# Nanobody design against a Frisingicoccus MarR family regulator

This site posed the problem of pairing with charged and greasy side chains on the same, largely helical surface. Acids and bases lay among aliphatic and aromatic residues, and a binder covering them had to make up for the water it displaced.

The target was a DNA-binding MarR family transcriptional regulator from Frisingicoccus, possibly just one domain of it. All structures and binding effects here were computed, not measured, and may be mistaken.

Target sequence: MDKKFLPCVCMSARRAANALTAYYDKMFGPLKITVTQFSLMINIKSAGTTNITDLTRVVKLDKSTLTRTLAPLVEAGYIYSERGQNRREVLLSLTEKGQQKMAEAFPIWRKMQQEMIELLGGEQEAEKFVDTLIRLQELKQR

Starting nanobody (VHH): QVQLQESGGGLVQAGGSLRLSCAASGSISSSNSMGWYRQAPGKQREFVAISQRRITDYAGSVKGRFTISRDNAKNTVYLQMNSLEPEDTAVYYCNVNQGVDFYWGQGTQVTVSA

This is the structural model for those sequences.
């Protein structure tokens, strides 16, 4: 009896990430934000006030990508951006409009999370799946 | 609900060492992010170190001097602070990030005298 070979792990993960991103972005469409923008705003909300350098470490994006992703949120009035006392430091916080946008987004996000939990076979299976994804990120430390 | 209890702060001379601890109660997995932040008087709270599973990262100002470690069996995160400088004086806060649920400790004072 021949063993079945596992499909390419890398390509399987990439296709899954693309599908998830597209689905979450579709569900966030009425609010005119993306899942990446939602993620940035929740991390800024948690910090209260943060800066670009600290935020890169939390959201695990390079500075150029983070700067490009923040720009539309500043333009839309969701994020307040100003220079700190150290002239090269850019400080970030949510505006009142940004706080309201997050309040609208949370119920949509919660519904999508429940859908994913069901798709993955329940809470325990969903937890194992997320843990596996984080374990793969450890490859960056090699 | 997650509750966080920091300990290990105090007064130390420059060049000295301290070890901070943060015990978390409640439902936490190794996949949740745990970390340390600090806030000096008149300044914003700033990132110090983060641990998620076996991934660690540090602010540039503390890299090489501070080490974050984690005991998942005790739901505890540590910050070993060596070669302390007066600029490290701050209230140090423990943080747990579960995605959209974020928890903060009450903070522990670290004071480094010249």
């Amino acid at each position: 009896m021949d063993k079945k070979f596992l499909p390419c792990v890398c390509m399987s993960a990439r296709r899954a990430a693309n599908a998830l991103t597209a689905y979450y972005d579709k569900m966030f469409g009425p609010l005119k934000i993306t899942v990446t923008q939602f993620s940035l705003m929740i991390n800024i909300k948690s910090a209260g006030t943060t800066n670009i350098t600290d935020l890169t470490r939390v959201v695990k994006l390079d500075k150029s990508t983070l700067t490009r992703t923040l720009a539309p949120l500043v333009e839309a009035g969701y994020i307040y951006s100003e220079r700190g006392q150290n002239r090269r430091e850019v400080l970030l916080s949510l505006t009142e409009k940004g706080q309201q946008k997050m309040a609208e987004a949370f119920p949509i996000w919660r519904k999508m999370q429940q859908e994913m939990i069901e798709l993955l076979g329940g809470e325990q299976e969903a937890e194992k799946f997320v843990d596996t994804l984080i374990r793969l990120q450890e490859l960056k430390q090699r | 609900q997650v509750q966080l209890q920091e300990s290990g702060g105090g007064l130390v001379q420059a060049g000295g060492s301290l070890r901070l601890s943060c015990a978390a109660s409640g439902s936490i997995s190794s996949s949740n992010s745990m970390g340390w932040y600090r806030q000096a008087p008149g300044k914003q709270r700033e990132f110090v170190a983060i641990s998620q599973r076996r991934i660690t990262d540090y602010a540039g100002s503390v890299k090489g001097r501070f080490t974050i470690s984690r005991d998942n069996a005790k739901n505890t995160v540590y910050l070993q602070m060596n070669s302390l400088e007066p600029e490290d004086t701050a209230v140090y806060y423990c943080n747990v990030n579960q995605g959209v649920d974020f928890y903060w400790g009450q903070g522990t004072q670290v004071t480094v005298s010249a």

Numbering runs sequentially along each chain, with no antibody scheme. A script chose the swaps, all in the binder, and applied them to the incumbent, the best design so far.

## 1. R53Y + T56A

Introducing R53Y + T56A brought a steep decline in predicted binding. In CDR2, R53 had formed salt bridges with the target's D131 and E138 and lain against I134 and R135, while T56 only grazed target Q141. The variant had no reliable pose. Losing the charge that paired with both acids was a plausible cause, though the swaps were not separated.

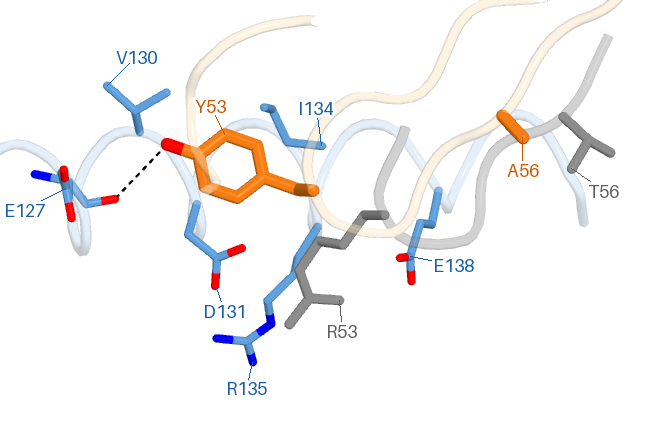
R53Y + T56A by target E127, V130, D131, I134, R135 and E138, with old side chains gray, new ones orange and target residues blue. The close-ups each come from a single predicted structure, whose polar contacts are dashed; the text follows the consensus of the predictions, so the two can differ.

## 2. R53A + D57R

The sequence containing R53A + D57R was predicted to bind far more loosely, and could not be placed with confidence. Alanine could not bridge the target's D131 and E138. The other CDR2 swap put a positive charge where binder D57 had paired with target R57. Either change could have been responsible.

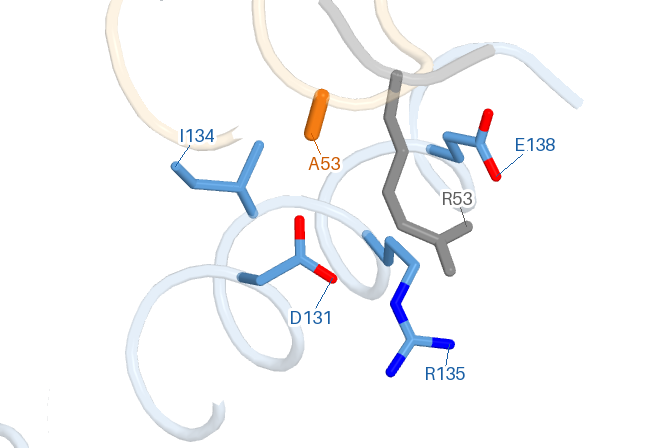
R53A with target D131, I134, R135 and E138.

## 3. Q52E + R54E

For the Q52E + R54E variant, computed affinity fell sharply. In CDR2, Q52 had hydrogen-bonded to target K60 and rested on I134, and R54 had made a backbone hydrogen bond with target E138. No dependable pose emerged, perhaps because the acidic helix carrying E138 repelled the added glutamates.

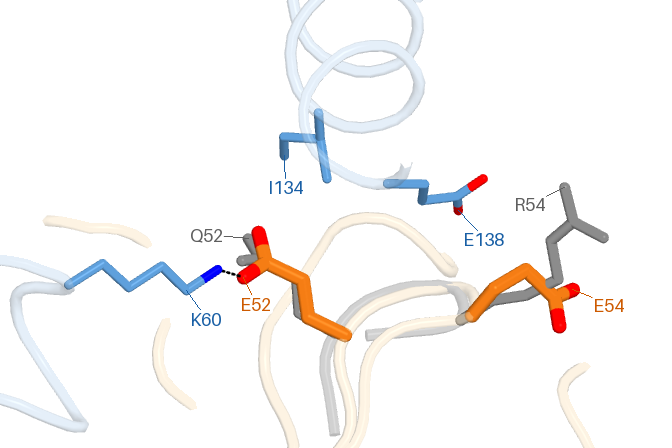
Q52E + R54E with target K60, I134 and E138.

## 4. G99R

What G99R did was greatly reduce modelled binding. This CDR3 glycine had only brushed target I42, and the variant's pose was uncertain. Binder V100, next door, sat against the target's F38, I42, F106 and W109, so a charge may have been hard to accommodate beside that hydrophobic patch.

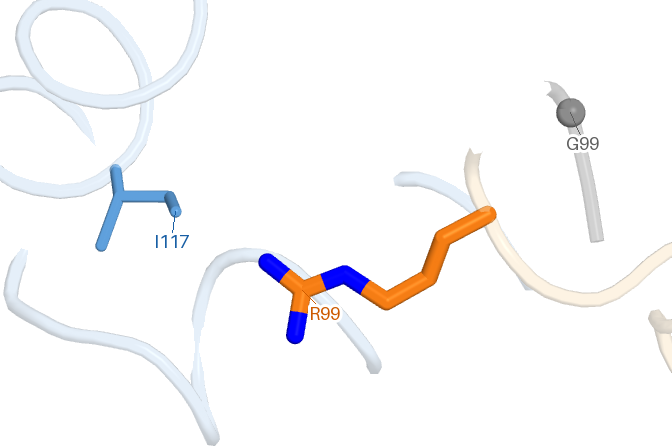
G99R laid onto the earlier design's pose, with target I117.

## 5. S29R + Y58D

With S29R + Y58D came a decline in predicted binding. In CDR1, R29 turned a glancing contact with target E127 into a salt bridge, and in CDR2, D58 kept the backbone hydrogen bond with target R57. However, binder S31 and R54 lost their hydrogen bonds with target D131 and E138, respectively. The new ion pair apparently did not cover the cost.

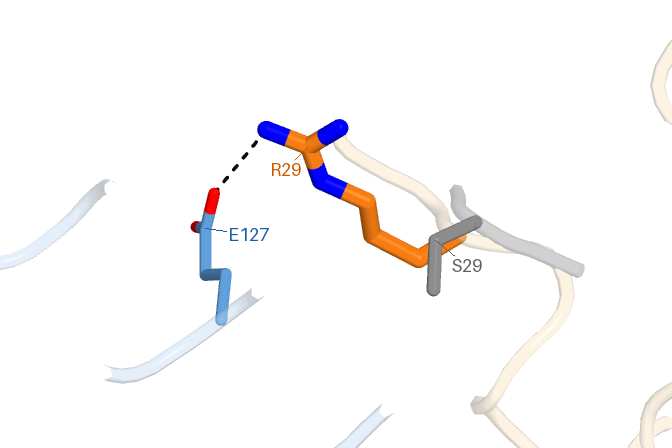
S29R with target E127.

## 6. R53S + G99Y

The sequence containing R53S + G99Y bound more loosely in the prediction. Binder S53 hydrogen-bonded to target D131 and still touched I134, but both salt bridges were gone. Binder Y99 packed against the target's F38, S39, I42 and W109 and hydrogen-bonded to S39, so there was room for bulk at this position.

Elsewhere, a hydrogen bond to target D131 passed from binder S31 to S30, and framework F47 lost hold of target D54. The added packing seemingly failed to offset the losses.

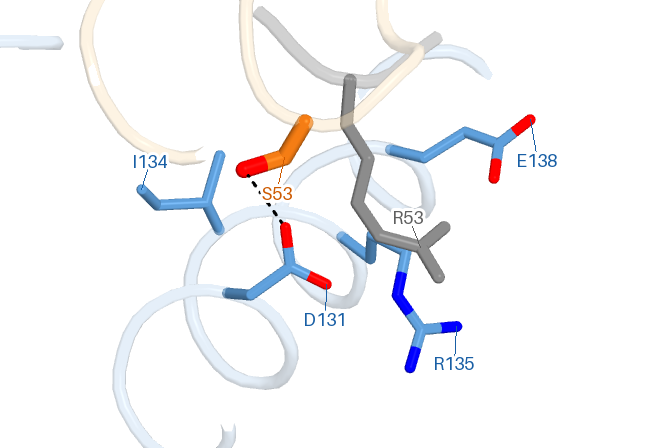
R53S with target D131, I134, R135 and E138.

## 7. D57Q + Y58T

For D57Q + Y58T, expected affinity fell below the incumbent's. Binder Q57 lay against target R57 without the aspartate's salt bridge, and T58 made only faint contact where Y58 had a backbone hydrogen bond. Weakening both links together may have mattered, but neither swap could be singled out.

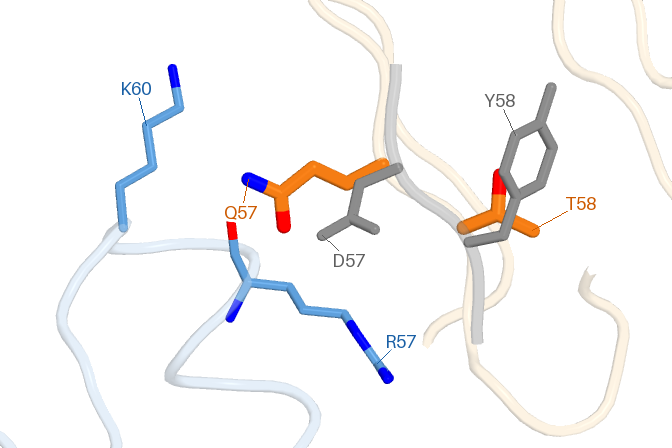
D57Q + Y58T with target R57 and K60.

## 8. S30R

S30R boosted predicted binding. The CDR1 serine had scarcely reached target D131, whereas the longer, positively charged arginine formed a salt bridge with it. That pairing was the likely source of the gain, and this variant became the incumbent.

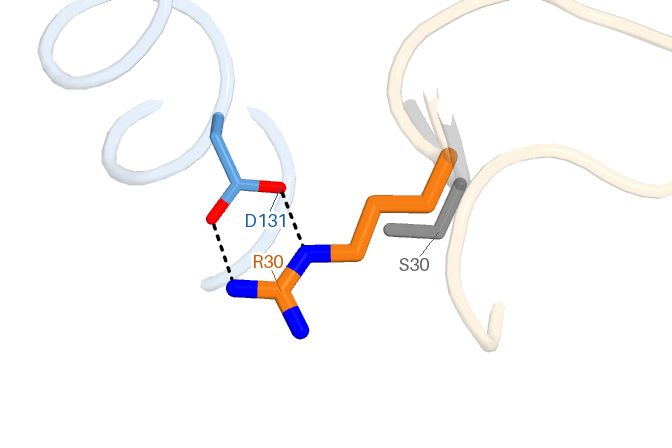
S30R with target D131.

## 9. S29N

Introducing S29N gave no real shift in computed binding. Binder S29 had no steady contact in the incumbent, and asparagine merely skimmed target E127, probably too little to matter. The swap was not kept.

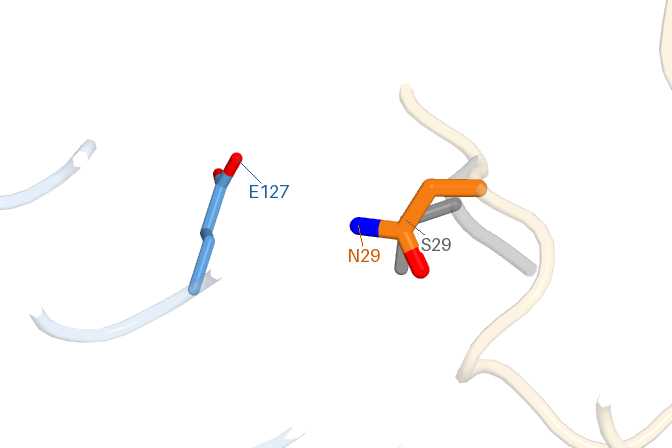
S29N with target E127.

## 10. R30I + S31D

The sequence containing R30I + S31D was modelled as binding much more loosely. Binder R30 had formed a salt bridge with target D131, and S31 a hydrogen bond. The swaps removed the positive charge and set an acid beside that aspartate, which could explain why no trustworthy pose was found.

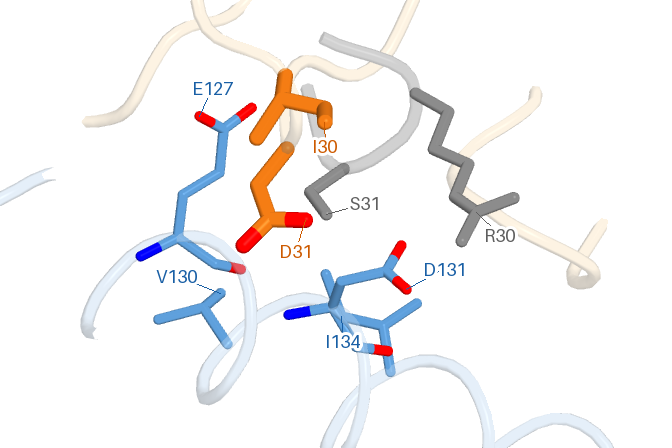
R30I + S31D laid onto the earlier design's pose, with target E127, V130, D131 and I134.

## 11. I55L + Y58P

For I55L + Y58P, predicted affinity stayed about level. In CDR2, L55 kept the packing against target Q137 and E138 and added Q141, while P58 lost the backbone hydrogen bond with target R57. Also lost were contacts from binder Q44, Q52 and W104 to target L91, K60 and S46, respectively. The contacts did not explain why this cost so little. The incumbent stayed.

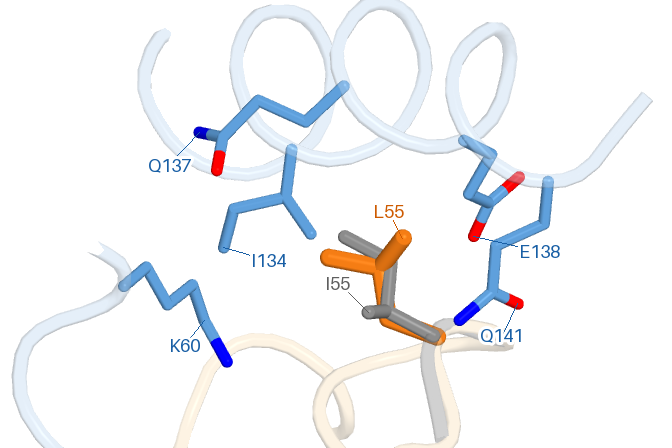
I55L with target K60, I134, Q137, E138 and Q141.

## 12. S31L + N32A

What S31L + N32A did was strengthen modelled binding. In CDR1, L31 traded serine's hydrogen bond to target D131 for packing against E127, V130, D131 and I134. Binder position 32 had no steady contact before or after, and binder Q44 left target L91. Covering the valine and isoleucine with a nonpolar side chain plausibly helped, though an indirect effect of N32A could not be excluded. Both swaps were carried forward.

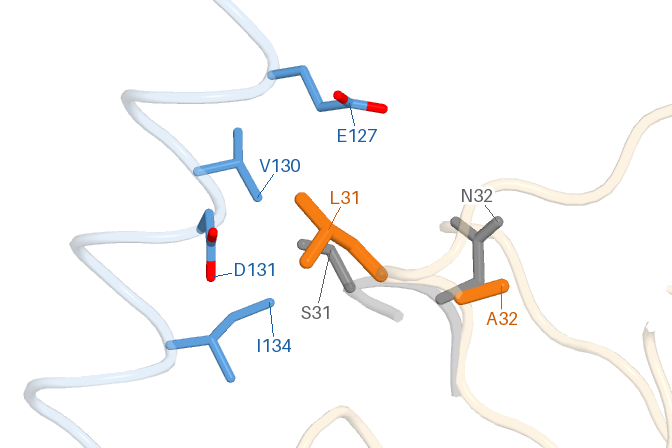
S31L + N32A with target E127, V130, D131 and I134.

## 13. N97L + V100I

Introducing N97L + V100I improved predicted binding. In CDR3, I100 kept valine's contacts with target F38, I42, F106 and W109 and, being one carbon larger, also reached R110. L97, like the asparagine, hardly met target N43.

Binder F47 gained packing on target V58, binder F102 moved from target N43 to K45, and binder Q52 lost its hydrogen bond to target K60. The overall fit may have become snugger, but the credit could not be divided. This variant became the incumbent.

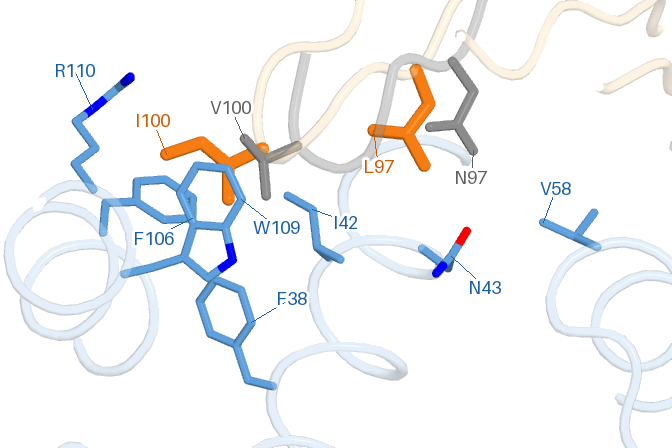
N97L + V100I with target F38, I42, N43, V58, F106, W109 and R110.

## 14. R54N + L97N

The sequence containing R54N + L97N was expected to bind more loosely. Binder N54 kept the backbone hydrogen bond with target E138 and added one with Q141, while N97 only grazed target N43. The contacts just gained with target V58, R110 and K45 all vanished although binder I100 remained. This hinted that L97 supported them indirectly, but losing a positive charge near the target's acids could also have hurt.

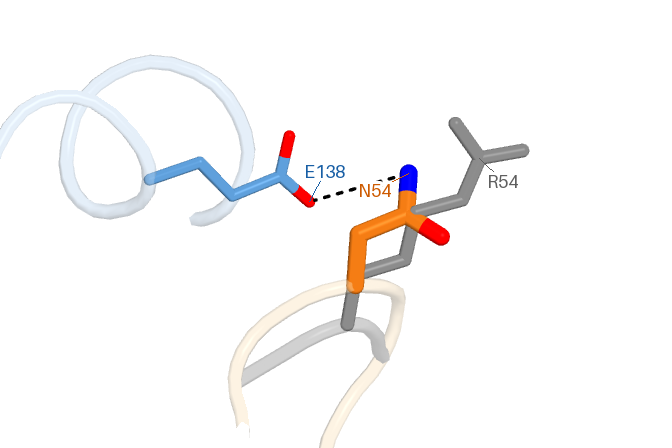
R54N with target E138.

## 15. I55L + D57G

For I55L + D57G, computed affinity was roughly unchanged. Binder L55 added target K60 to its contacts with I134, Q137 and E138, and binder R54 gained a backbone hydrogen bond with target Q141. Glycine gave up the salt bridge and packing with target R57. Either that bridge was worth little or the gains balanced it. Neither swap was kept.

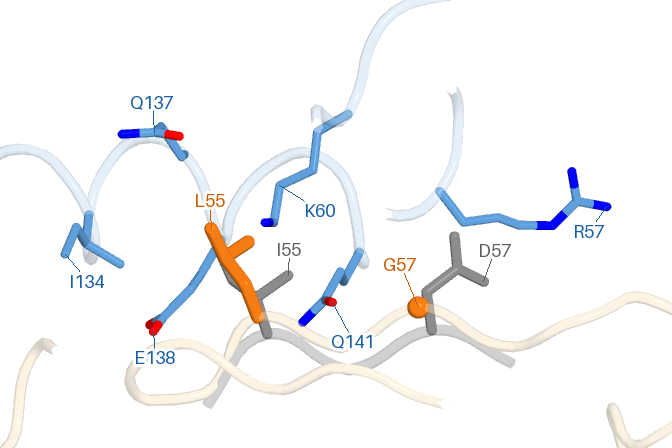
I55L + D57G with target R57, K60, I134, Q137, E138 and Q141.

## 16. L31R

L31R drastically reduced predicted binding and left the pose unresolved. Binder L31 had nestled against target E127, V130, D131 and I134. Despite the two acids, arginine was a poor substitute, perhaps because its long, charged side chain had to fit against the valine and isoleucine. Serine, small and neutral, had been tolerated there.

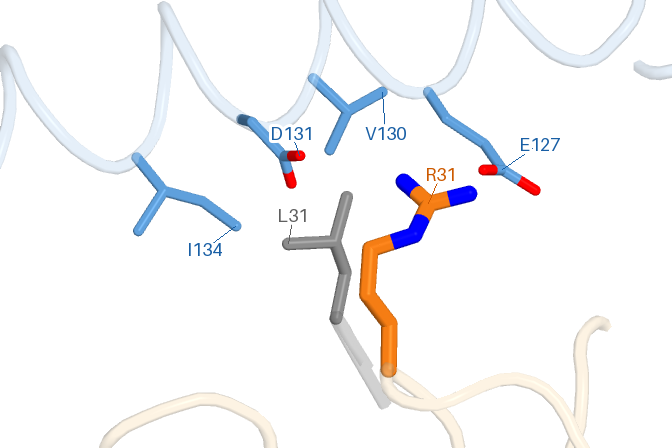
L31R with target E127, V130, D131 and I134.

## 17. R30H + D57Q

Introducing R30H + D57Q led to a decline in modelled binding. Binder R30 had by now bridged both target E127 and D131, whereas histidine, shorter and mostly neutral, only packed on the first and hydrogen-bonded to the second. Binder Q57 again touched target R57 without an ion pair. The lost charge pairing probably contributed, though each swap's share was unknown.

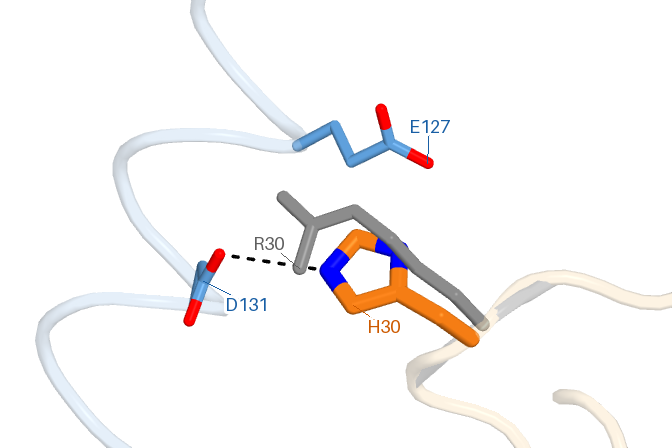
R30H with target E127 and D131.

## The final design and what the target wants

The best design was variant 13, carrying S30R + S31L + N32A + N97L + V100I. It was predicted to bind far better than the starting nanobody, with a confidently modelled interface.

Final sequence: QVQLQESGGGLVQAGGSLRLSCAASGSISRLASMGWYRQAPGKQREFVAISQRRITDYAGSVKGRFTISRDNAKNTVYLQMNSLEPEDTAVYYCNVLQGIDFYWGQGTQVTVSA

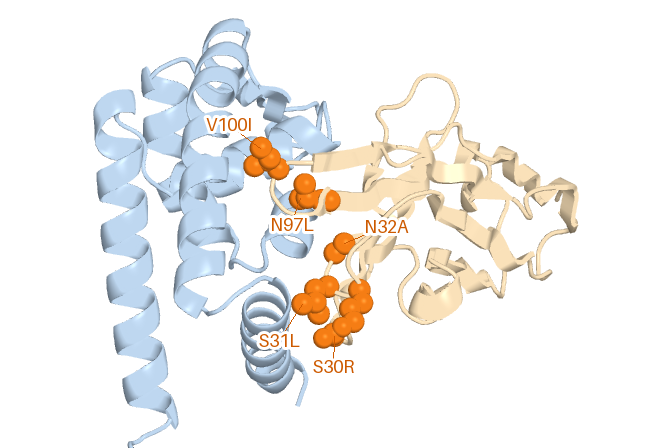
The whole final complex, with the target pale blue, the binder pale orange and side chains that differ from the start as orange spheres.

Along the target's acidic helix, the predictions favored arginine at binder position 30, pairing with E127 and D131, and at 53, pairing with D131 and E138. Every variant replacing either did worse, although always with a second swap present. Binder position 31 faced target V130 and I134, and leucine suited it best of the residues tried.

In CDR3, the predictions favored nonpolar side chains: I100 on the target's F38, I42, F106 and W109, with L97 as possible indirect support. Binder F102 on target I42, K45 and S46, and F47 on target D54, R57 and V58, also carried the interface but were never varied.

Binder positions 29, 55, 57 and 58 each accepted some change, although both variants with D57Q lost ground. The predictions argued against arginine at 31 or 99 and, less cleanly, against acids at 31, 52 or 54. Charge appeared to help where it reached a partner without disturbing the hydrophobic packing nearby.